Student: Trp18 catches my eye on this target, a big aromatic side chain on a helix among alanines. The target is the hydroxyphenylacetyl-CoA thioesterase PaaI from Actinomycetes, and the sequence I have may be only one of its domains.

Target sequence: MSEPPALEIARRCVATMWAADRASVAMGMRLVAVGVGRAEVAMVVTETMVNGWGRCHGGYLASLADTAFAAACNTYDEVTVAAGFDISFVVACVVGDELTARATERVRRGRTGIYDVRITRTDGDGGDEVVAEMRGRSHSLGQPILEGG

The binder is an 81-residue miniprotein.

Starting binder sequence: NDDWVRITEEDEEEILRKRVKNGWSLLDLLRFVFGGEVEVDEDMSEEEMKELMKKLIEKYPFLKDYVYKRFEKYKEEKKKR

Predicted structure:
């Protein structure tokens, strides 16, 4: 085998979840990378996401962070849902901004997980600027994600 | 020391197989594979759509019959307007 079993399970679980995710498609989100307890999701800010001052509504940033969080916490063969999250907005976003959300597990104990998500925007120098930070709390339901389990 | 793995063509194929089984539209499949490169929407010309369909089938040959079936359905539904 060319990769660890845990990573194979994570990739299959996220693929299963992502295949059924209509909300991410509706918002133009793209799954970029996966790891055990980790996921990276990308989105471009569109004209339909901005308010009357041309700034991306916080709800769209929260949706992007939540999507990365959902992928990260579903990298174990256990259906897992959000129990809640808190998000802080650091920099306003505008149409055309290329955003990346990176979710990372901090703690996983029993049925509960804690994940941090950082959203960055690609700047004109090829670097990344932090746009938002979110901490999510997950709750595992005890059902397998993969068939044949 | 980074244990992130970028999504591969094998990952894309697994997702596509599940979406085909669940009846996803041609536009949704094209957006999934090509949405990062080109704008895919209902205003796309038939010629542009056929070009993307050919690329999709070349990359994932198992999609051939499904893609053509969904393309005929898409064309029929647009004519009802």
């Amino acid at each position: 085998m060319s990769e660890p079993p845990a990573l194979e399970i994570a990739r299959r679980c996220v693929a299963t979840m992502w295949a059924a995710d209509r909300a991410s498609v509706a918002m133009g989100m793209r799954l970029v990378a996966v790891g055990v307890g980790r996921a990276e999701v990308a989105m471009v800010v569109t004209e339909t996401m901005v308010n009357g001052w041309g700034r991306c509504h916080g709800g769209y940033l929260a949706s992007l962070a939540d999507t990365a969080f959902a992928a990260a916490c579903n990298t174990y063969d256990e259906v897992t849902v959000a129990a809640g999250f808190d998000i802080s907005f650091v920099v306003a976003c505008v149409v055309g901004d290329e955003l990346t959300a990176r979710a990372t597990e901090r703690v996983r104990r029993g049925r509960t997980g804690i994940y941090d998500v950082r959203i960055t925007r690609t700047d004109g120098d090829g670097g990344d600027e932090v746009v938002a930070e979110m901490r999510g709390r997950s709750h595992s339901l005890g059902q397998p994600i993969l068939e044949g389990g | 020391n980074d244990d992130w793995v970028r999504i591969t063509e094998e990952d894309e194929e697994e997702i596509l197989r599940k979406r085909v089984k669940n009846g996803w539209s041609l536009l949704d499949l094209l957006r999934f594979v090509f949405g990062g490169e080109v704008e895919v929407d209902e205003d796309m010309s038939e010629e542009e759509m056929k070009e993307l369909m050919k690329k999709l089938i070349e990359k994932y040959p198992f999609l051939k019959d499904y893609v053509y079936k969904r393309f005929e359905k898409y064309k029929e539904e647009k004519k009802k307007r």

What surrounds that tryptophan, and what does the binder put there?

Tutor: Trp18 sits on a target helix with Ala15, Ala19 and Arg22. Beside it runs a target strand, Leu31 to Val34, with Arg38, Ala39 and Glu40 further along. The binder lays its first strand along that strand and its first helix against the target helix. In the starting model, binder Ile15 rests on Trp18, and binder Asp11 and Asp28 form salt bridges with target Arg11 and Arg22. Everything here is computed, not measured: the structures are models, and each verdict on binding reflects how a structure prediction model rated the interface. Each trial is compared with the current lead, the best design so far.

Student: Start with the first strand's end. Does glutamate in place of Ile7 favour binding or disfavour it?

Tutor: It disfavours it, by a large predicted margin. Ile7 lies against the target's Leu31 and Val32, and its backbone pairs with that of Val32. With glutamate, the model finds no convincing placement for the binder, so there are no new contacts to read. A likely reason is that a charged side chain is poorly suited to an oily patch. The starting design stays the current lead.

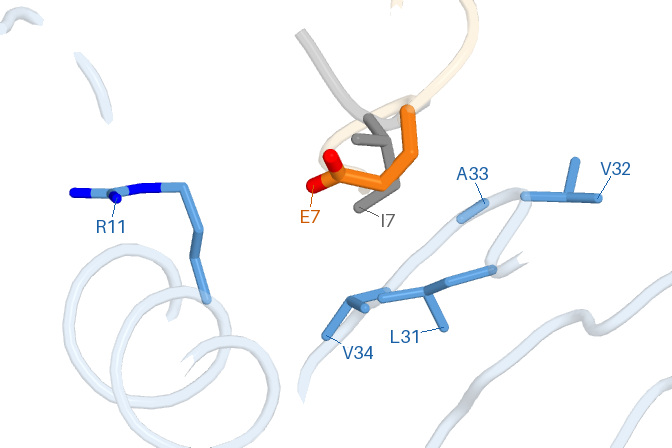
Glutamate in place of binder Ile7, near target Leu31, Val32 and Val34; the old side chain is gray, the new one orange and the target's residues blue. Dashes in these pictures mark polar contacts in a single prediction; only those that persist from model to model count as bonds in the text.

Student: Next, a pair: glutamine in place of Asp3, before the first strand, and arginine in place of Asp28, on the second helix. Should I prioritize it when choosing which binders to make?

Tutor: No, deprioritize it; predicted binding falls sharply. Asp3 only grazes the target's Val34, Gly35 and Arg38, while Asp28 holds a salt bridge with target Arg22. Again the binder can't be placed with confidence. Arginine at 28 would set positive against positive, which may contribute, but the two mutations aren't separated. The lead is unchanged.

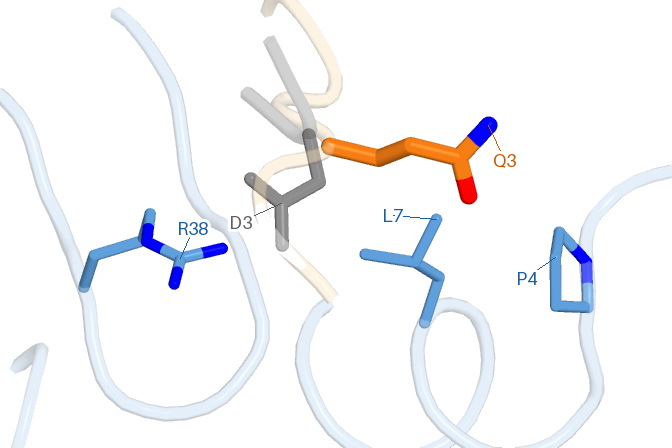
Glutamine in place of binder Asp3, with target Pro4, Leu7 and Arg38.

Student: Should histidine in place of Phe32, on the second helix, be avoided?

Tutor: Yes, predicted binding drops. Phe32 lightly touches target Trp18, whereas His32 rests on target Val25 instead. Around it, binder Trp24 trades Ala20 for Asp21, binder Trp4 gains Val34, and binder Glu14 loses Ala15. Histidine is smaller and more polar than phenylalanine, which may suit this oily edge less well. The mutation isn't kept.

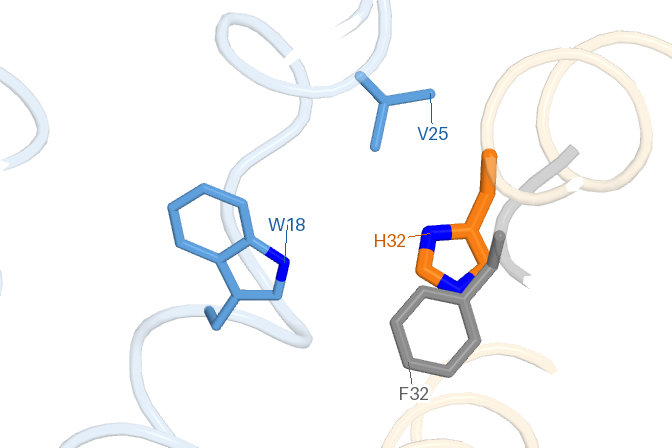
Histidine in place of binder Phe32, with target Trp18 and Val25.

Student: What about tyrosine in place of Arg19, on the first helix, together with methionine in place of Phe32? Does that favour binding or disfavour it?

Tutor: It's predicted to disfavour it. The Arg19 side chain hydrogen-bonds to the backbone of target Trp18 and Ala19; Tyr19 keeps only the Trp18 bond, though it still rests on Ala19. Met32 touches Trp18 and Arg30 only lightly. Binder Arg31 gains contact with Ala26 and Gly28, so the picture is mixed. The lost hydrogen bond may matter, but the trial can't say which mutation costs more. The lead stands.

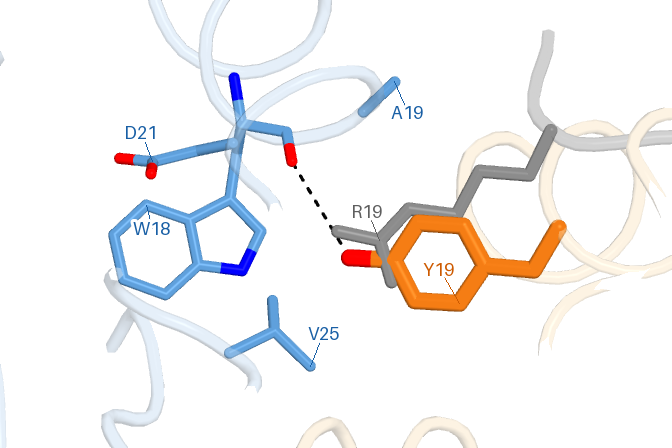
Tyrosine in place of binder Arg19, with target Trp18, Ala19, Asp21 and Val25.

Student: Staying on the first helix, should I prioritize proline in place of Glu14 with serine in place of Ile15?

Tutor: No, leave it low on the list; the predicted loss is large. Glu14 rests on target Ala15, and Ile15 covers Ala15, Trp18 and Ala19. With both changed, the model no longer docks the binder with any certainty. Proline tends to disrupt helices and serine gives up an oily side chain, so either could be responsible. Neither is carried forward.

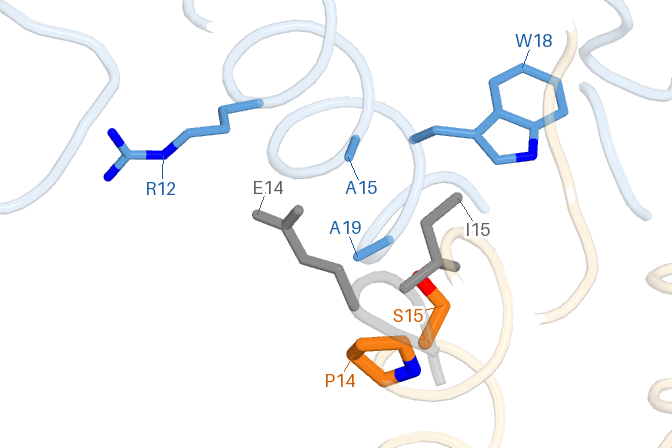
Serine in place of binder Ile15 and proline in place of Glu14, with target Arg12, Ala15, Trp18 and Ala19.

Student: Should alanine in place of Gly35, in a loop, be avoided?

Tutor: No, it improves predicted binding. Gly35 has no lasting contact with the target, while Ala35 rests on target Gly28. Elsewhere, binder Trp4 gains Val34, binder Lys18 swaps its packing on Thr16 for a hydrogen bond to it, and Glu14 loses Ala15. The added methyl group probably helps by filling a little space. This mutation is kept, and the design carrying it becomes the current lead.

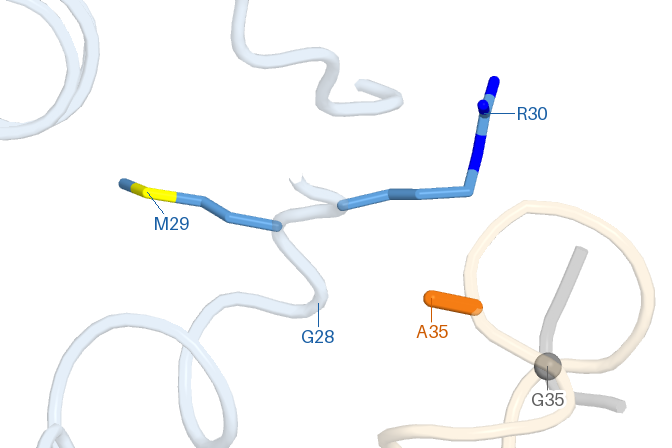
Alanine in place of binder Gly35, with target Gly28, Met29 and Arg30.

Student: On that lead, does arginine in place of Lys18 plus phenylalanine in place of Trp24, in the loop after the first helix, favour binding?

Tutor: No, it's expected to disfavour it. Arg18 keeps the hydrogen bond to target Thr16 and the contact with Ala19. Phe24 keeps Ala20 and Arg22 but loses Val25. Two salt bridges also vanish, binder Asp3 with target Arg38 and binder Asp28 with target Arg22, while binder Asn22 gains a backbone hydrogen bond to target Arg22. The smaller ring may simply cover less, though the trial doesn't isolate it. The lead remains the Ala35 design.

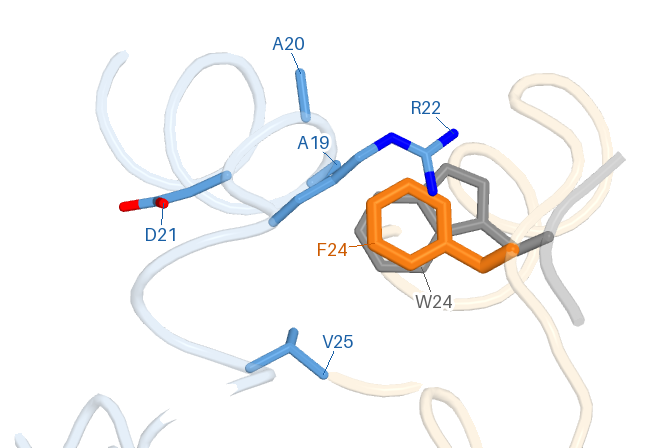
Phenylalanine in place of binder Trp24, with target Ala19, Ala20, Asp21, Arg22 and Val25.

Student: Should I prioritize glutamate in place of Asp2, near the start of the chain, with methionine in place of Arg19?

Tutor: Yes, prioritize it; predicted binding rises. Position 2 has little contact before or after. Met19 gives up Arg19's hydrogen bonds to the backbone of target Trp18 and Ala19 but still rests on Ala19. Binder Glu14 and Lys18 gain contact with Ala15, while Ile15 loses Trp18 and Trp4 loses Val34. Perhaps a flexible, uncharged side chain suits the space by Ala19, but the contacts alone don't settle it, nor do they divide the credit. Both mutations join the current lead.

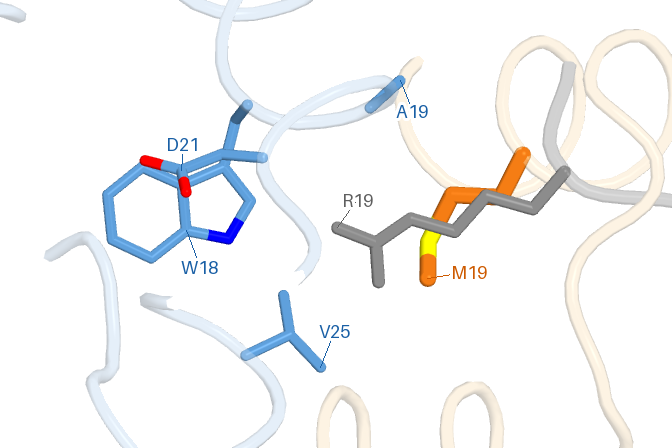
Methionine in place of binder Arg19, with target Trp18, Ala19, Asp21 and Val25.

Student: Should phenylalanine in place of Trp4, on the first strand, with arginine in place of Asn22, at the end of the first helix, be avoided?

Tutor: No, the pair is predicted to strengthen binding. Trp4 covers the target's Ala33, Arg38, Ala39 and Glu40; Phe4 keeps all four and adds Val34. Arg22 loses Asn22's hydrogen bonds to target Ala19 and Arg22 but rests on Ala20. Binder Ile15 also regains Trp18. Phenylalanine may fit well as a smaller ring that is still aromatic, yet the gain belongs to the pair. Both are kept in the new lead.

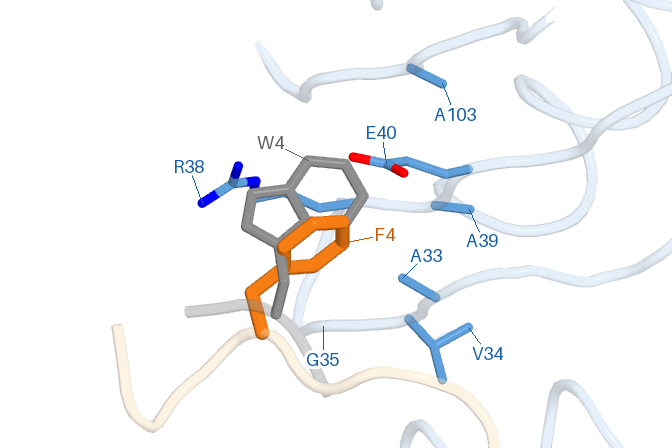
Phenylalanine in place of binder Trp4, with target Ala33, Val34, Arg38, Ala39 and Glu40.

Student: Does glycine in place of Asp3 favour binding or disfavour it?

Tutor: Neither, according to the prediction. Asp3 makes only glancing contact with the target around Leu7 and Val34 to Val36, and Gly3 keeps most of it, losing just Pro4. With so little resting on this side chain, removing it plausibly costs little. The lead doesn't change.

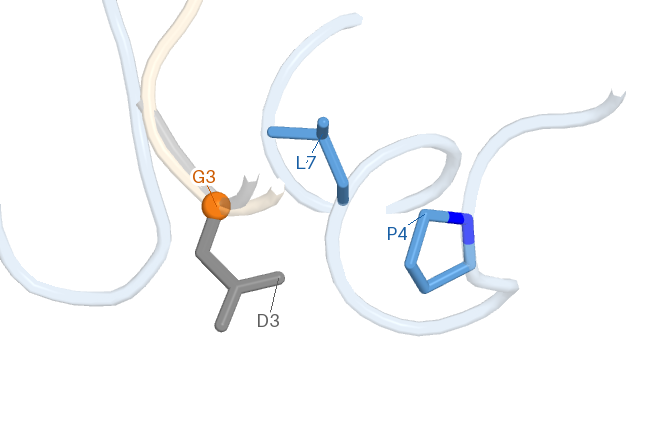
Glycine in place of binder Asp3, with target Pro4 and Leu7.

Student: Back to the residue facing Trp18. Should I prioritize tyrosine in place of Ile15?

Tutor: No, set it aside; predicted binding falls a long way. Ile15 contacts target Ala15, Trp18 and Ala19. Tyr15 keeps the first two and reaches Leu31, but loses Ala19, and binder Glu14 loses Ala15. Tyrosine is bulkier and carries a polar hydroxyl, which may fit poorly here. Still, the contact changes look modest beside so large a drop, so they don't fully explain it. Ile15 stays in the lead.

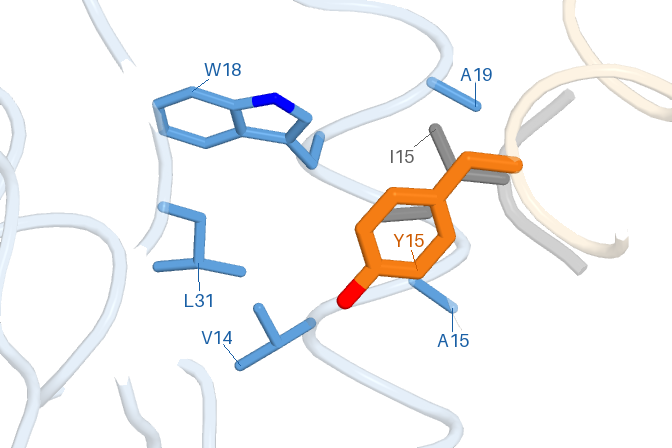
Tyrosine in place of binder Ile15, with target Ala15, Trp18, Ala19 and Leu31.

Student: Should glutamine in place of Arg70, on the fourth helix, be avoided?

Tutor: Not necessarily; it's predicted to be neutral. Neither side chain has a lasting contact with the target, so losing the positive charge there probably matters little. The lead keeps Arg70.

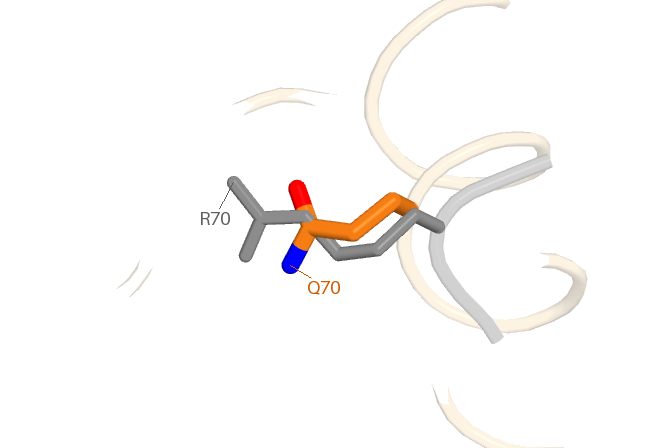
Glutamine in place of binder Arg70, with no target residue close enough to be drawn.

Student: Does glutamine at both aromatic positions, in place of Phe4 and of Trp24, favour binding?

Tutor: No, the prediction disfavours it. Gln4 keeps Ala33 and Glu40, adding a hydrogen bond to Glu40, but loses Val34, Arg38 and Ala39. Trp24 covers target residues from Ala19 to Arg22, plus Val25, and hydrogen-bonds to the backbone of Ala19; Gln24 keeps only that bond. Losing two aromatic surfaces likely outweighs the polar gain, though their shares are unknown. The lead holds.

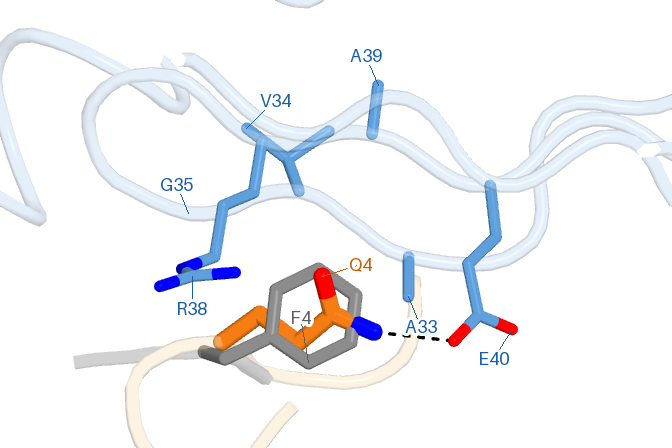
Glutamine in place of binder Phe4, with target Ala33, Val34, Arg38, Ala39 and Glu40.

Student: Should I prioritize glutamate in place of Lys69, on the fourth helix?

Tutor: There's no particular reason to; predicted binding is essentially unchanged. Position 69 has no steady contact with the target with either residue, so even reversing its charge seems to go unnoticed. Lys69 stays.

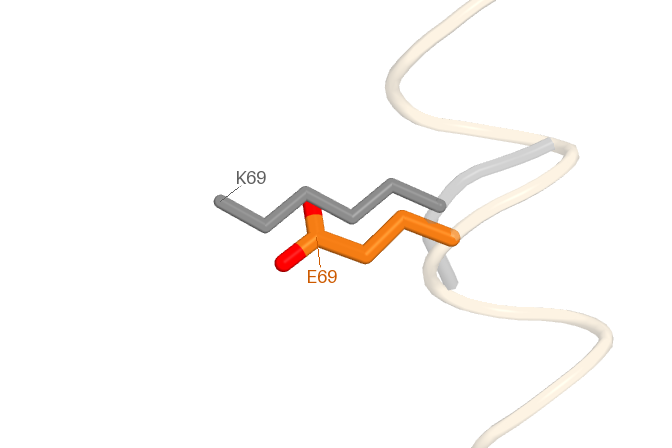
Glutamate in place of binder Lys69, with no target residue close enough to be drawn.

Student: Should aspartate in place of Glu14 together with arginine in place of Lys18 be avoided?

Tutor: Not on this evidence; the pair comes out about level in the prediction. Asp14, one carbon shorter, only brushes target Ala15. Arg18 keeps Thr16 and Ala19 and adds Ala15 and a hydrogen bond to Thr16, but sits near target Arg12, a like charge. Those small gains and losses may cancel. Neither mutation is adopted.

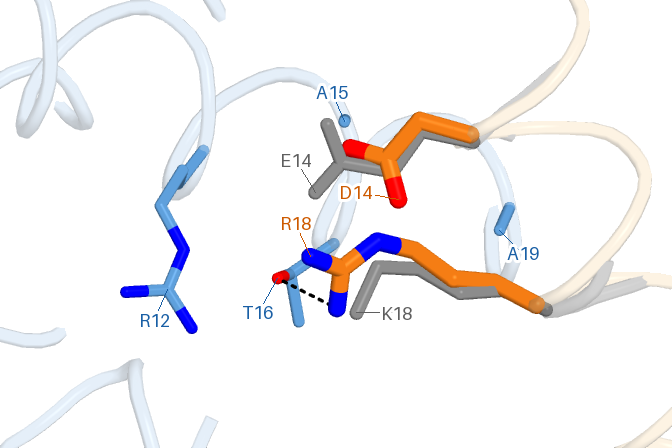
Arginine in place of binder Lys18 and aspartate in place of Glu14, with target Arg12, Ala15, Thr16 and Ala19.

Student: Does lysine in place of Asp11, on the first helix, with leucine in place of Arg22, favour binding or disfavour it?

Tutor: It disfavours it, with a large predicted loss. Asp11 forms a salt bridge with target Arg11; Lys11 leans on the same arginine with a matching positive charge. Leu22 keeps Ala20 and adds Ala19. Binder Glu14 picks up a salt bridge to Arg11, but Phe4 loses Ala39, Ile15 loses Trp18 and Ala35 loses Arg30. The charge reversal is a plausible cause, not an isolated one. The lead stays put.

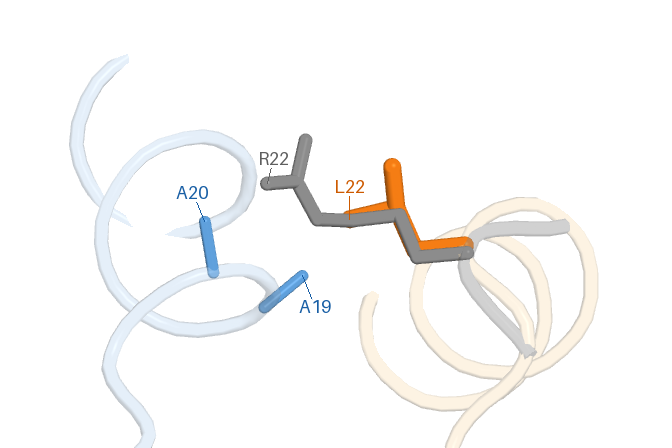
Leucine in place of binder Arg22, with target Ala19 and Ala20.

Student: Should I prioritize lysine in place of Phe4 with valine in place of Glu39, a loop residue?

Tutor: No, rank it lower; predicted binding falls. Lys4 makes a salt bridge with target Glu40 but abandons Ala33, Val34, Arg38 and Ala39. Val39 only brushes Thr46, where Glu39 packs against it. One new charge pair may not repay the lost aromatic coverage, though Val39 could contribute too. Phe4 and Glu39 remain.

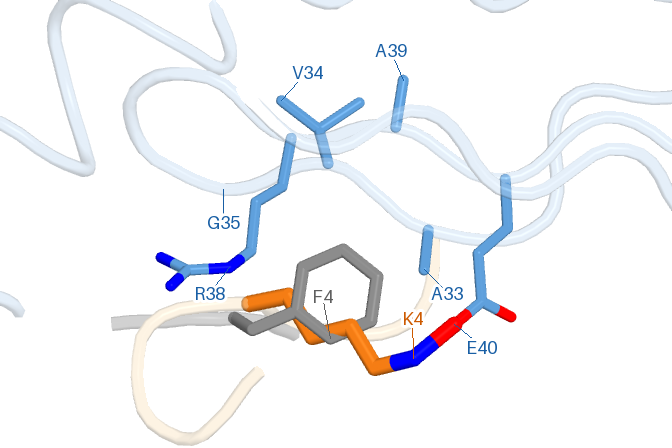
Lysine in place of binder Phe4, with target Ala33, Val34, Arg38, Ala39 and Glu40.

Student: Then should aspartate in place of Glu39, on its own, be avoided?

Tutor: Not necessarily; it's predicted to be neutral. The shorter Asp39 keeps the negative charge but only grazes target Thr46. That contact is probably a minor one. The lead keeps Glu39.

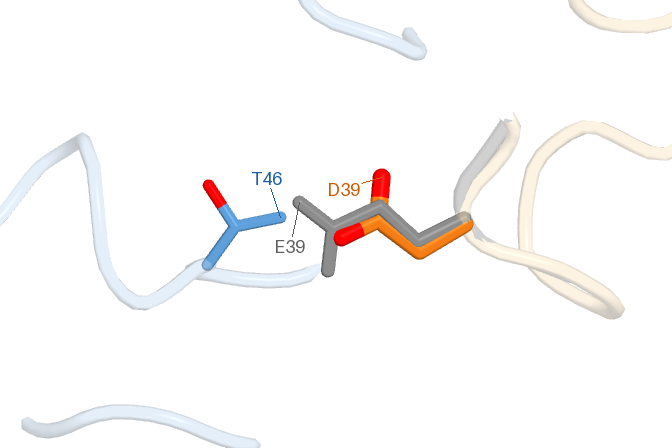
Aspartate in place of binder Glu39, with target Thr46.

Student: Does phenylalanine in place of Trp24, with glycine put back in place of Ala35, favour binding?

Tutor: No, it's predicted to disfavour it. Phe24 keeps target Ala19, Arg22 and Val25 but loses Ala20, Asp21 and the hydrogen bond to Ala19's backbone. Gly35 drops Ala35's contact with Arg30. New contacts from binder Met19 and Asp28 to Val25 don't appear to compensate. Both changes remove side-chain surface, so the loss may be shared. The lead is unchanged.

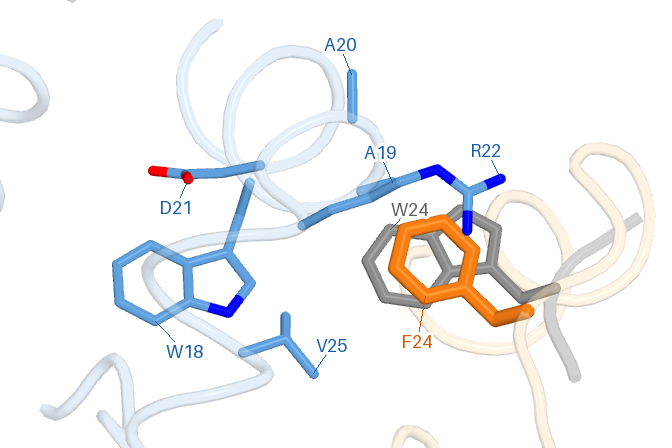
Phenylalanine in place of binder Trp24, with target Trp18, Ala19, Ala20, Asp21, Arg22 and Val25.

Student: So which design finishes as the best?

Tutor: The one carrying glutamate at 2, phenylalanine at 4, methionine at 19, arginine at 22 and alanine at 35. Its predicted binding is far better than the starting design's, and its modelled interface is confident. Whether it really binds is unknown.

Final binder sequence: NEDFVRITEEDEEEILRKMVKRGWSLLDLLRFVFAGEVEVDEDMSEEEMKELMKKLIEKYPFLKDYVYKRFEKYKEEKKKR

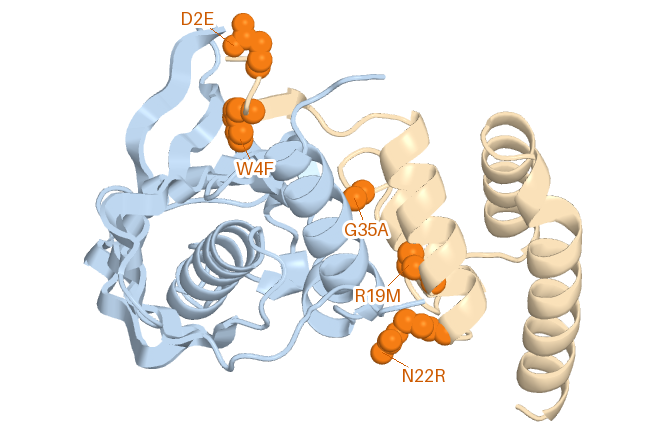
The whole final complex, with the target in pale blue, the binder in pale orange and the side chains that differ from the start as orange spheres.

Student: What does this target want from a binder, then?

Tutor: The predictions favor an oily core with acidic residues around it. Ile7, against Leu31 and Val32, and Ile15, against Ala15, Trp18 and Ala19, want to stay isoleucine: glutamate at 7 and tyrosine at 15 each cost a great deal alone. Position 4 wants an aromatic side chain over Ala33, Val34 and Ala39. Phenylalanine arrives with a gain, while glutamine and lysine arrive with losses, always alongside a second mutation. Position 24 seems to want the full width of tryptophan, since every replacement accompanies a loss, though never alone. Phenylalanine also looks best at 32; histidine alone is worse there.

Near the target's arginines, keep Asp11 facing Arg11 and Asp28 facing Arg22. Reversing either charge coincides with a large loss, again in pairs. At 35, alanine beats glycine when tested alone. Methionine at 19 is favored only as part of a pair, so hold that lesson loosely.

Avoid charge against Leu31 and Val32, positive side chains facing the arginines, and polar replacements for the aromatics, even when they gain a hydrogen bond or salt bridge. Positions 69 and 70, away from the target, leave more freedom, as do the lightly touching 3 and 39, at least for the single changes tried there.